A phenylalanine on a surface loop, with a pair of serines just beyond it, was the landmark of this site on an anti-sigma factor antagonist from Planctomycetota. The binder was a helical miniprotein of 94 residues. Every structure and binding outcome described here came from computation, and nothing was measured.

The target sequence was: MADSSLSISDQSGVHVVGFRDNSILDVLTIQKIGRELYELVEKDGKLKIVLDFENVRFLSSQALGVLLTLKRKADKAGAAVVLARLRPELARVFKITNLDKMFAFFDSQDAALAHFGVQPAREEKK

The starting binder was: SEIEEFLREEIRQLIRQIRNRLESEDAKDPEITRFLRSMLEILESFLDGEEDPEESLKRLERLLEENRDFLDENPEVKEIIIQAIFAFAQLSAN

Predicted complex (target, then binder):
Amino acid sequence: MADSSLSISDQSGVHVVGFRDNSILDVLTIQKIGRELYELVEKDGKLKIVLDFENVRFLSSQALGVLLTLKRKADKAGAAVVLARLRPELARVFKITNLDKMFAFFDSQDAALAHFGVQPAREEKK
Amino acid sequence: SEIEEFLREEIRQLIRQIRNRLESEDAKDPEITRFLRSMLEILESFLDGEEDPEESLKRLERLLEENRDFLDENPEVKEIIIQAIFAFAQLSAN
């Protein structure tokens, strides 16, 4: 987890996964991310995951493959995976490929959390 | 740009994947062979400079729509064309 391109936080039982930068990830990093997410989904079939794409400017074919595999595993386990903050360019690509019918999209983390019944934090304690 | 070069390399890798599949025993299915050759022609025309990304995207979208039932029955092949469309849509947006 440390030094990974991901940030993962738990907000009232919802795993919020963010990407720390938009750099092109190497094959080993993408595979590591995939294994971690697959294990989370397979371990707990009631898991709720928000993937936050705010920092993602493009989606590599390897990352797309991981996302598709994650969705298949989540569906099998009964887990829920939703996407947040896709850039308009990416959202259009999801629509062209009908992937928008496989995933729920939200304009913000708060909206995605509300979808799972979690009240967004209005202030962060320090 | 760095993103455009990365996406072009992904298209080259898709071409290699398609060619490898066409040379395997799994390529005995004439529908899969025909579909993969249609994809290959589109991808190679783009890399040869004969089409811009928008034109290639439209051809791939048409190929996807024309083969919907076949692709629903062949998810590994469907994944290949989805990856190609994703790459070209991103190239067209820039």

That phenylalanine was the target's Phe58, and its loop ran through Leu59 and Ser60 into a helix beginning at Ser61. In the starting model, the binder's first helix laid Ile3 and Phe6 against Phe58, while its Glu10 hydrogen-bonded to Ser61. The binder's fourth helix set Phe86 among the target's Leu59, Leu64, Val93, Phe94 and Leu99. Each step was compared with the parent, meaning the best design up to that point.

According to the structural model, p.Gln90Ile greatly decreased binding to the target. In the parent, Gln90 on the binder's fourth helix rested against the target's Phe58 and Leu90 and hydrogen-bonded to the backbone of Leu59. The isoleucine variant could not be placed on the target with confidence. Its side chain has no amide, so the likely cost was the lost backbone bond, though branching close to the helix may also have fitted poorly. The parent was kept.

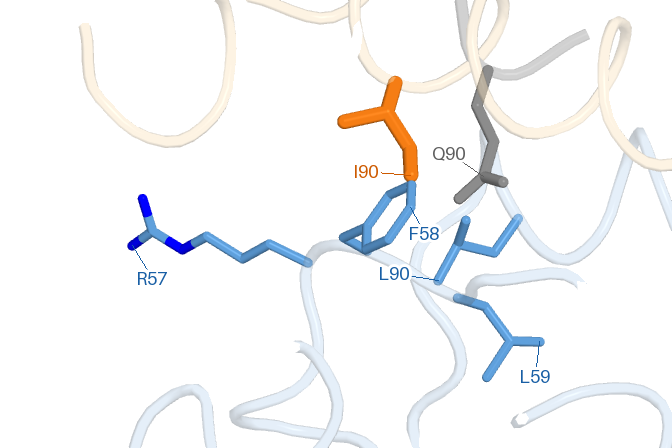
The binder's p.Gln90Ile is shown near the target's Phe58, Leu59 and Leu90, with the old side chain gray, the new one orange and target residues blue. Only one of the repeated predictions is pictured each time, with dashes for its possible hydrogen bonds; the text counts only contacts that most of the models share.

Through p.Leu40Ile the binder was altered in its second helix, and its predicted affinity held about steady. Neither side chain made lasting contact with the target. The exchange of one aliphatic isomer for another away from the interface was apparently tolerated, and it was not carried forward.

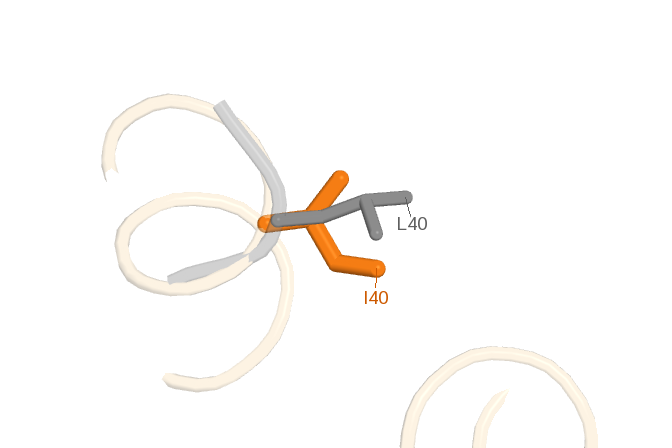
The binder's p.Leu40Ile is shown, with no target residue near enough to draw.

Engineered into the parent, p.Phe6Ala roughly preserved modelled binding. The ring on the binder's first helix had lain against the target's Phe58 and Ser60, whereas alanine touched Leu25 instead. The binder's neighbouring Leu7 picked up a contact with Phe58, which may have made up for the missing ring. Phe6 stayed in the parent.

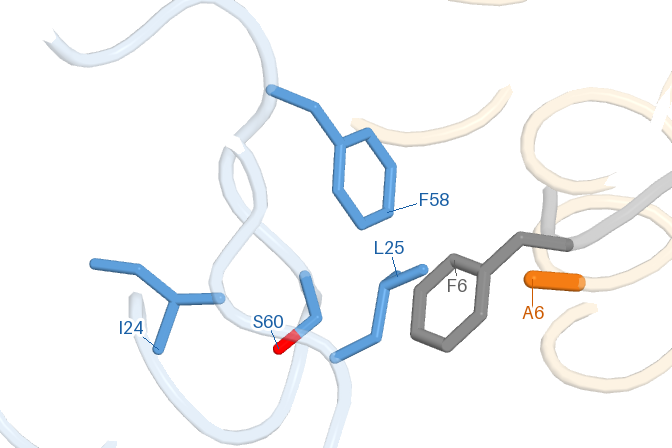
The binder's p.Phe6Ala is shown with the target's Ile24, Leu25, Phe58 and Ser60.

There was reason to expect that p.Phe6Trp made binding neither much stronger nor much weaker. The indole kept the contact with the target's Ser60 and reached Leu25, but gave up Phe58. Among other shifts, the binder's Glu54 gained a salt bridge to the target's Arg92 and its Asn94 met Phe58, while its Gln90 lost Phe58 and its Phe86 lost the target's Phe94. With alanine and tryptophan faring alike, bulk alone did not seem to govern this position. The parent was unchanged.

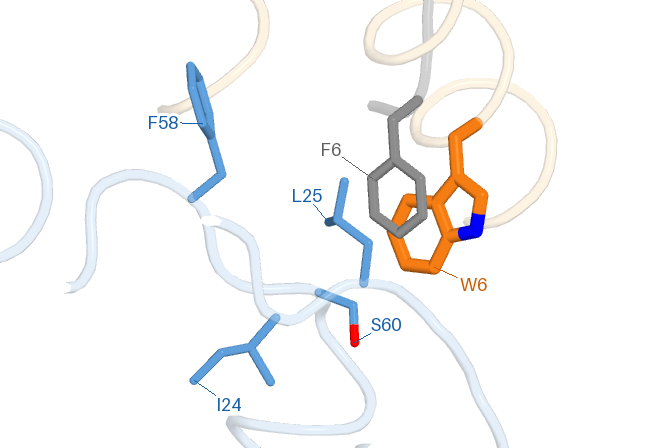
The binder's p.Phe6Trp is shown with the target's Ile24, Leu25, Phe58 and Ser60.

Given p.Ala89Leu, the binder was predicted to bind the target worse. Ala89, on its fourth helix, had sat directly against the target's Val93, and with leucine there no reliable arrangement of the complex emerged. A plausible reading was that the two helices came too close at this point to admit much more than a methyl group. Alanine was retained.

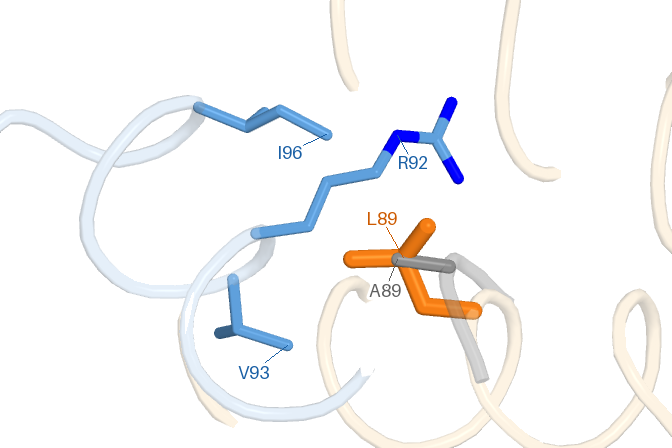
The binder's p.Ala89Leu is shown with the target's Arg92, Val93 and Ile96.

When p.Ile3Met was applied, the computed association with the target persisted essentially unchanged. Methionine lay against the target's Phe58 just as isoleucine had. Near the start of the binder's first helix, either a branched or a flexible hydrophobic chain seemed able to cover the ring. The substitution was not adopted.

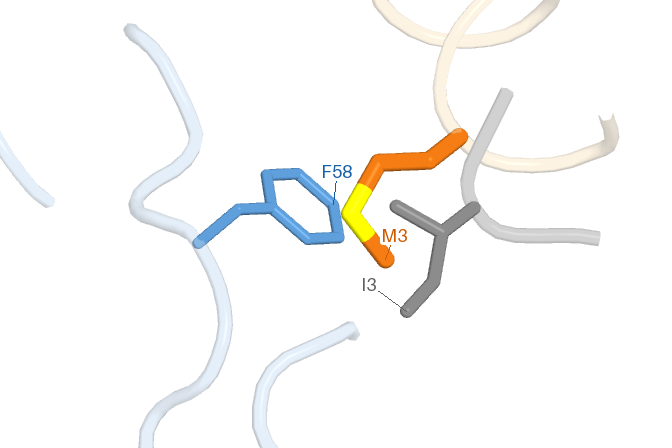
The binder's p.Ile3Met is shown beside the target's Phe58.

In the model, p.Leu64Met left binding largely unaffected. The binder's Leu64, on its third helix, only grazed the target's Ile96, and methionine made no persistent contact at all. The binder's Phe86 gained a contact with the target's Thr97, without evident benefit. The position appeared peripheral, and the parent stood.

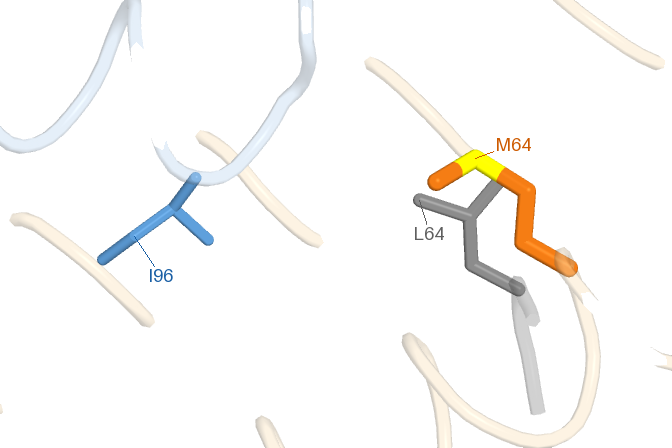
The binder's p.Leu64Met is shown near the target's Ile96.

The binder was next modified by p.Ile82Val, and its predicted affinity stayed much the same. Both residues, on the fourth helix, touched the target's Thr97. Valine is one carbon smaller but keeps the same branching, which was presumably enough for this contact. Isoleucine remained in the parent.

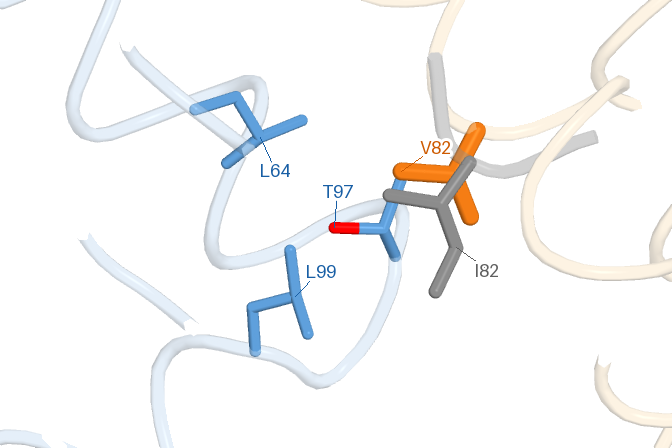
The binder's p.Ile82Val is shown with the target's Leu64, Thr97 and Leu99.

Introduced into the parent, p.Glu10Asp greatly tightened modelled binding. Glutamate on the binder's first helix had touched the target's Ser60 and hydrogen-bonded to both the backbone and the side chain of Ser61. Aspartate kept these interactions and also nestled against Ser61. A carboxylate suits the start of a helix, where backbone NH groups lack partners, and the shorter chain probably held it there with less freedom and at closer range.

The fourth helix's contacts changed too. The binder's Glu79 met the target's Leu68 and formed a salt bridge with Arg72, and its Ile82 moved from Thr97 to Leu99. The binder's Glu61 and Ala89 lost their contacts with the target's Ile96 and Val93, respectively. The gain may therefore have reflected a reseating of the whole interface. This variant became the parent.

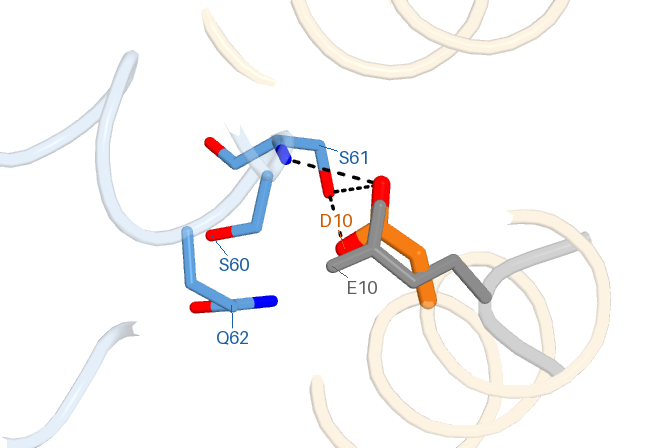
The binder's p.Glu10Asp is shown with the target's Ser60, Ser61 and Gln62.

The paired substitutions p.Glu9Leu/p.Gln83Arg were expected to make binding stronger. Position 9, on the binder's first helix, had no stable contact with the target before or after. On the fourth helix, Gln83 had touched the target's Ser61 and Gly65 and hydrogen-bonded to the Ser61 backbone. Arginine kept its hold on Ser61, exchanged Gly65 for Leu64 and added a hydrogen bond to Gln62, while the binder's Ala89 regained the target's Val93. Arginine's reach offered one explanation, but leucine could have helped by stabilizing its own helix, and neither was tested alone. Both were carried forward.

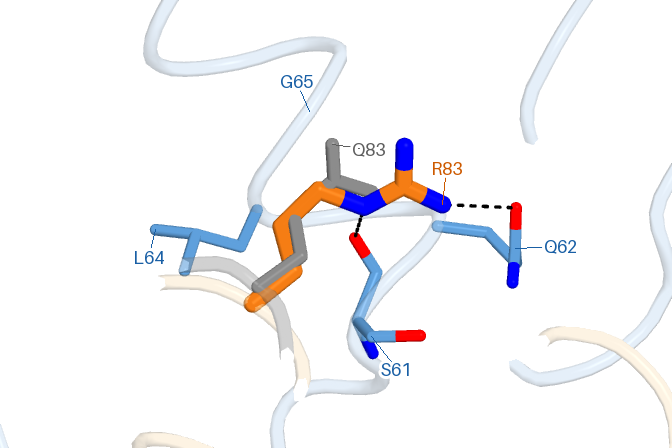
The binder's p.Gln83Arg is shown with the target's Ser61, Gln62, Leu64 and Gly65.

With p.Phe35Val, the binder was likely to bind about as it had before, according to the prediction. This second-helix position had no sustained contact with the target as either residue, which fitted the indifference to losing a large ring. The parent kept phenylalanine.

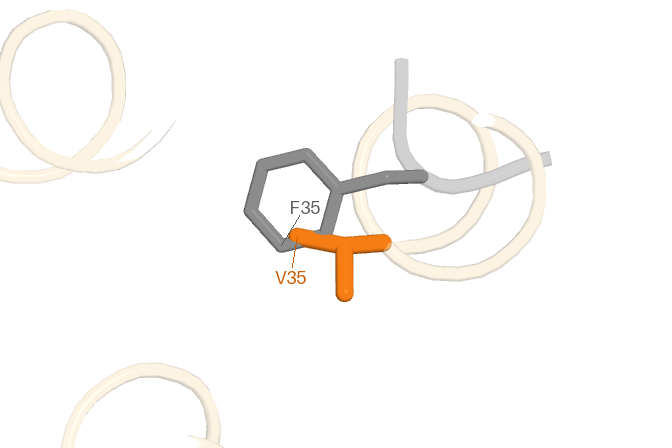
The binder's p.Phe35Val is shown, with no target residue within drawing range.

When p.Asp10Leu was applied, the predicted interaction weakened sharply. Aspartate had touched both of the target's serines and hydrogen-bonded to Ser61, whereas leucine held no consistent contact, and the binder shifted on the target. Its Phe6 lost the target's Ile24 and Ser60, and its Gln13 lost Gln62. New contacts with the target's Arg92 and Ile96 did not compensate. Leucine resembles aspartate in shape but cannot accept hydrogen bonds, so the polar anchor was probably what had held the first helix in place. Aspartate stayed.

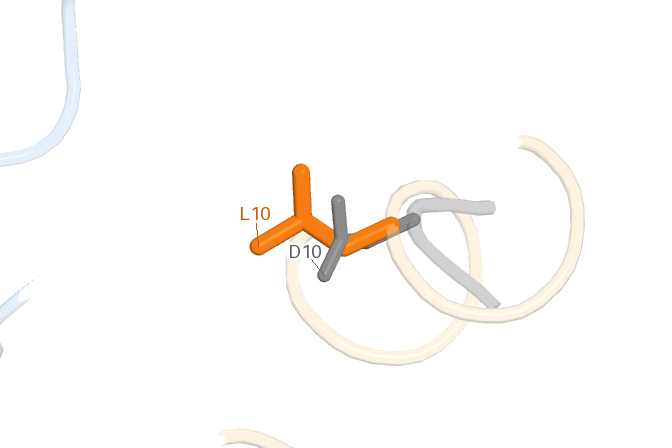
The binder's p.Asp10Leu is shown with the old binder laid onto the new pose and no target residue close enough to draw.

The structural model indicated that p.Leu9Asn/p.Asp10Glu decreased binding by a wide margin. Position 9 again stayed clear of the target. Glutamate kept the hydrogen bonds to the target's Ser61 but lost aspartate's close fit against it, and the binder changed position. Its Phe6 lost the target's Ile24, its Gln13 and Gln17 both lost Gln62, and its Glu61 returned to Ile96. This agreed with the earlier preference for the shorter acid, although asparagine, which favors helices less than leucine does, could have shared the blame. Neither substitution was kept.

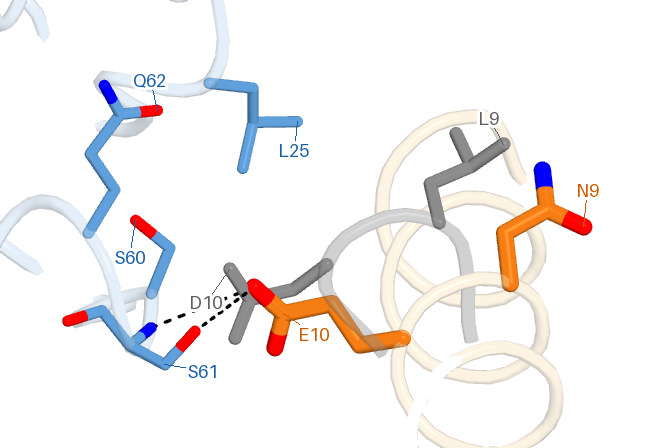
The binder's p.Leu9Asn/p.Asp10Glu is shown with the target's Leu25, Ser60, Ser61 and Gln62.

Through p.Glu2Pro the binder's amino-terminal end was changed, and its computed affinity held roughly level. Glutamate had formed a salt bridge with the target's Arg57, and proline made no lasting contact. An ion pair at the rim of an interface often contributes little, and proline is generally tolerated in the first turn of a helix, which may together explain the result. The parent was retained.

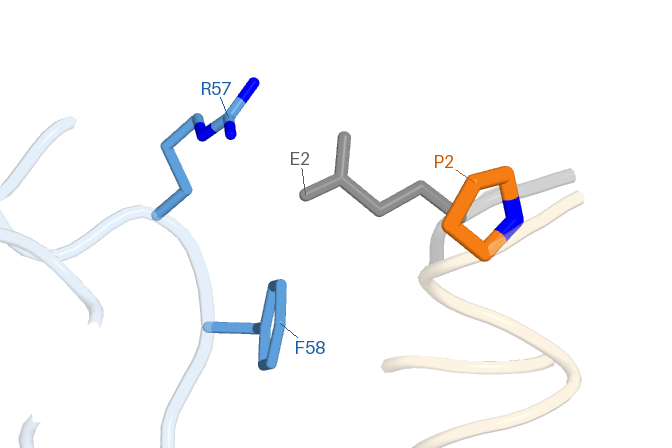
The binder's p.Glu2Pro is shown with the target's Arg57 and Phe58.

Built into the parent, p.Phe6Leu tightened predicted binding. Phenylalanine in this background touched the target's Ile24, Phe58 and Ser60, while leucine lay against Leu25 and Phe58. The binder's Asp10 also reached Phe58, its Gln90 settled against Leu59 and its Ala93 met the target's Glu89, although its Gln13 lost Gln62. Leucine may have bridged Leu25 and Phe58, which neither alanine nor tryptophan had done, but those were tried in an earlier parent, so the comparison was imperfect. This variant became the new parent.

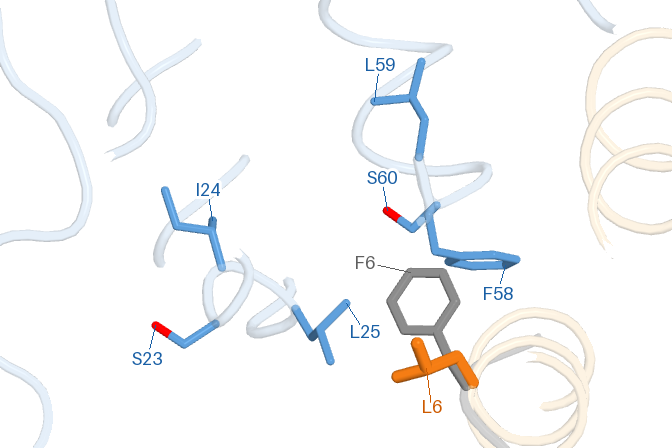
The binder's p.Phe6Leu is shown with the target's Ile24, Leu25, Phe58 and Ser60 among the surrounding residues.

There were grounds in the model to expect that p.Ala89Val made binding weaker. Valine kept alanine's contact with the target's Val93 and added Ile96, and the binder's Asp10 gained a hydrogen bond to Gln62. Further along the fourth helix, however, the binder's Gln90 lost the target's Leu90, and its Ala93 lost Glu89. As with leucine earlier, the larger side chain seemed to obstruct a close approach, here perhaps by propping up the end of the helix. Alanine was kept.

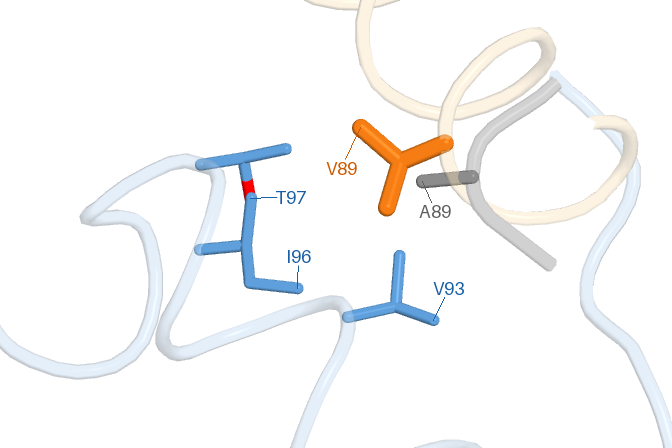
The binder's p.Ala89Val is shown with the target's Val93, Ile96 and Thr97.

The best design overall carried p.Phe6Leu/p.Glu9Leu/p.Glu10Asp/p.Gln83Arg. It had a confidently modelled interface and was predicted to bind far better than the starting binder.

Its sequence was: SEIEELLRLDIRQLIRQIRNRLESEDAKDPEITRFLRSMLEILESFLDGEEDPEESLKRLERLLEENRDFLDENPEVKEIIIRAIFAFAQLSAN

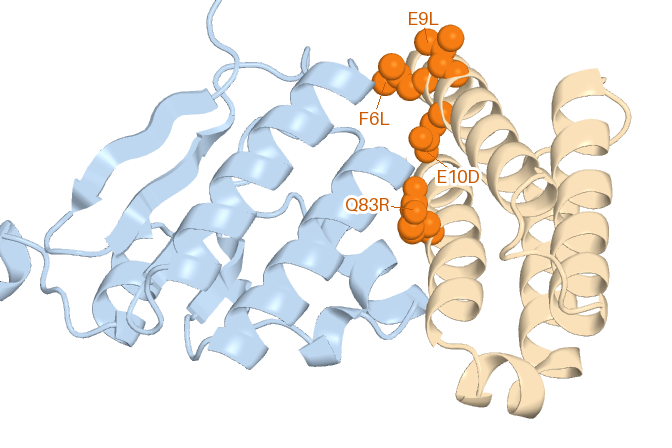
The whole final complex is shown with the target pale blue, the binder pale orange and the side chains that differ from the start as orange spheres.

The predictions favored a binder that combined well-placed polar anchors with close hydrophobic contact. On the first helix, that meant a short carboxylate at position 10, bonded to the target's Ser61, and aliphatic residues at positions 3, 6 and 7 around Phe58, with Leu6 also reaching Leu25. On the fourth helix, it meant glutamine at 90 for the target's Leu59 backbone and a side chain as small as alanine at 89, opposite Val93.

The binder's Phe86 lay in the hydrophobic patch formed by the target's Leu59, Leu64, Leu90, Val93, Phe94 and Leu99, and its Glu79 paired with Arg72, though neither was varied. Arg83 on the target's Ser61 backbone was favored in company with the binder's Leu9, but its bond to Gln62 was absent from the final model. The changes tried at binder positions 2, 3, 35, 40, 64 and 82 mattered little. The models argued against a longer acid at 10, a hydrophobic residue in place of the hydrogen-bonding side chain at 10 or 90, and added bulk at 89.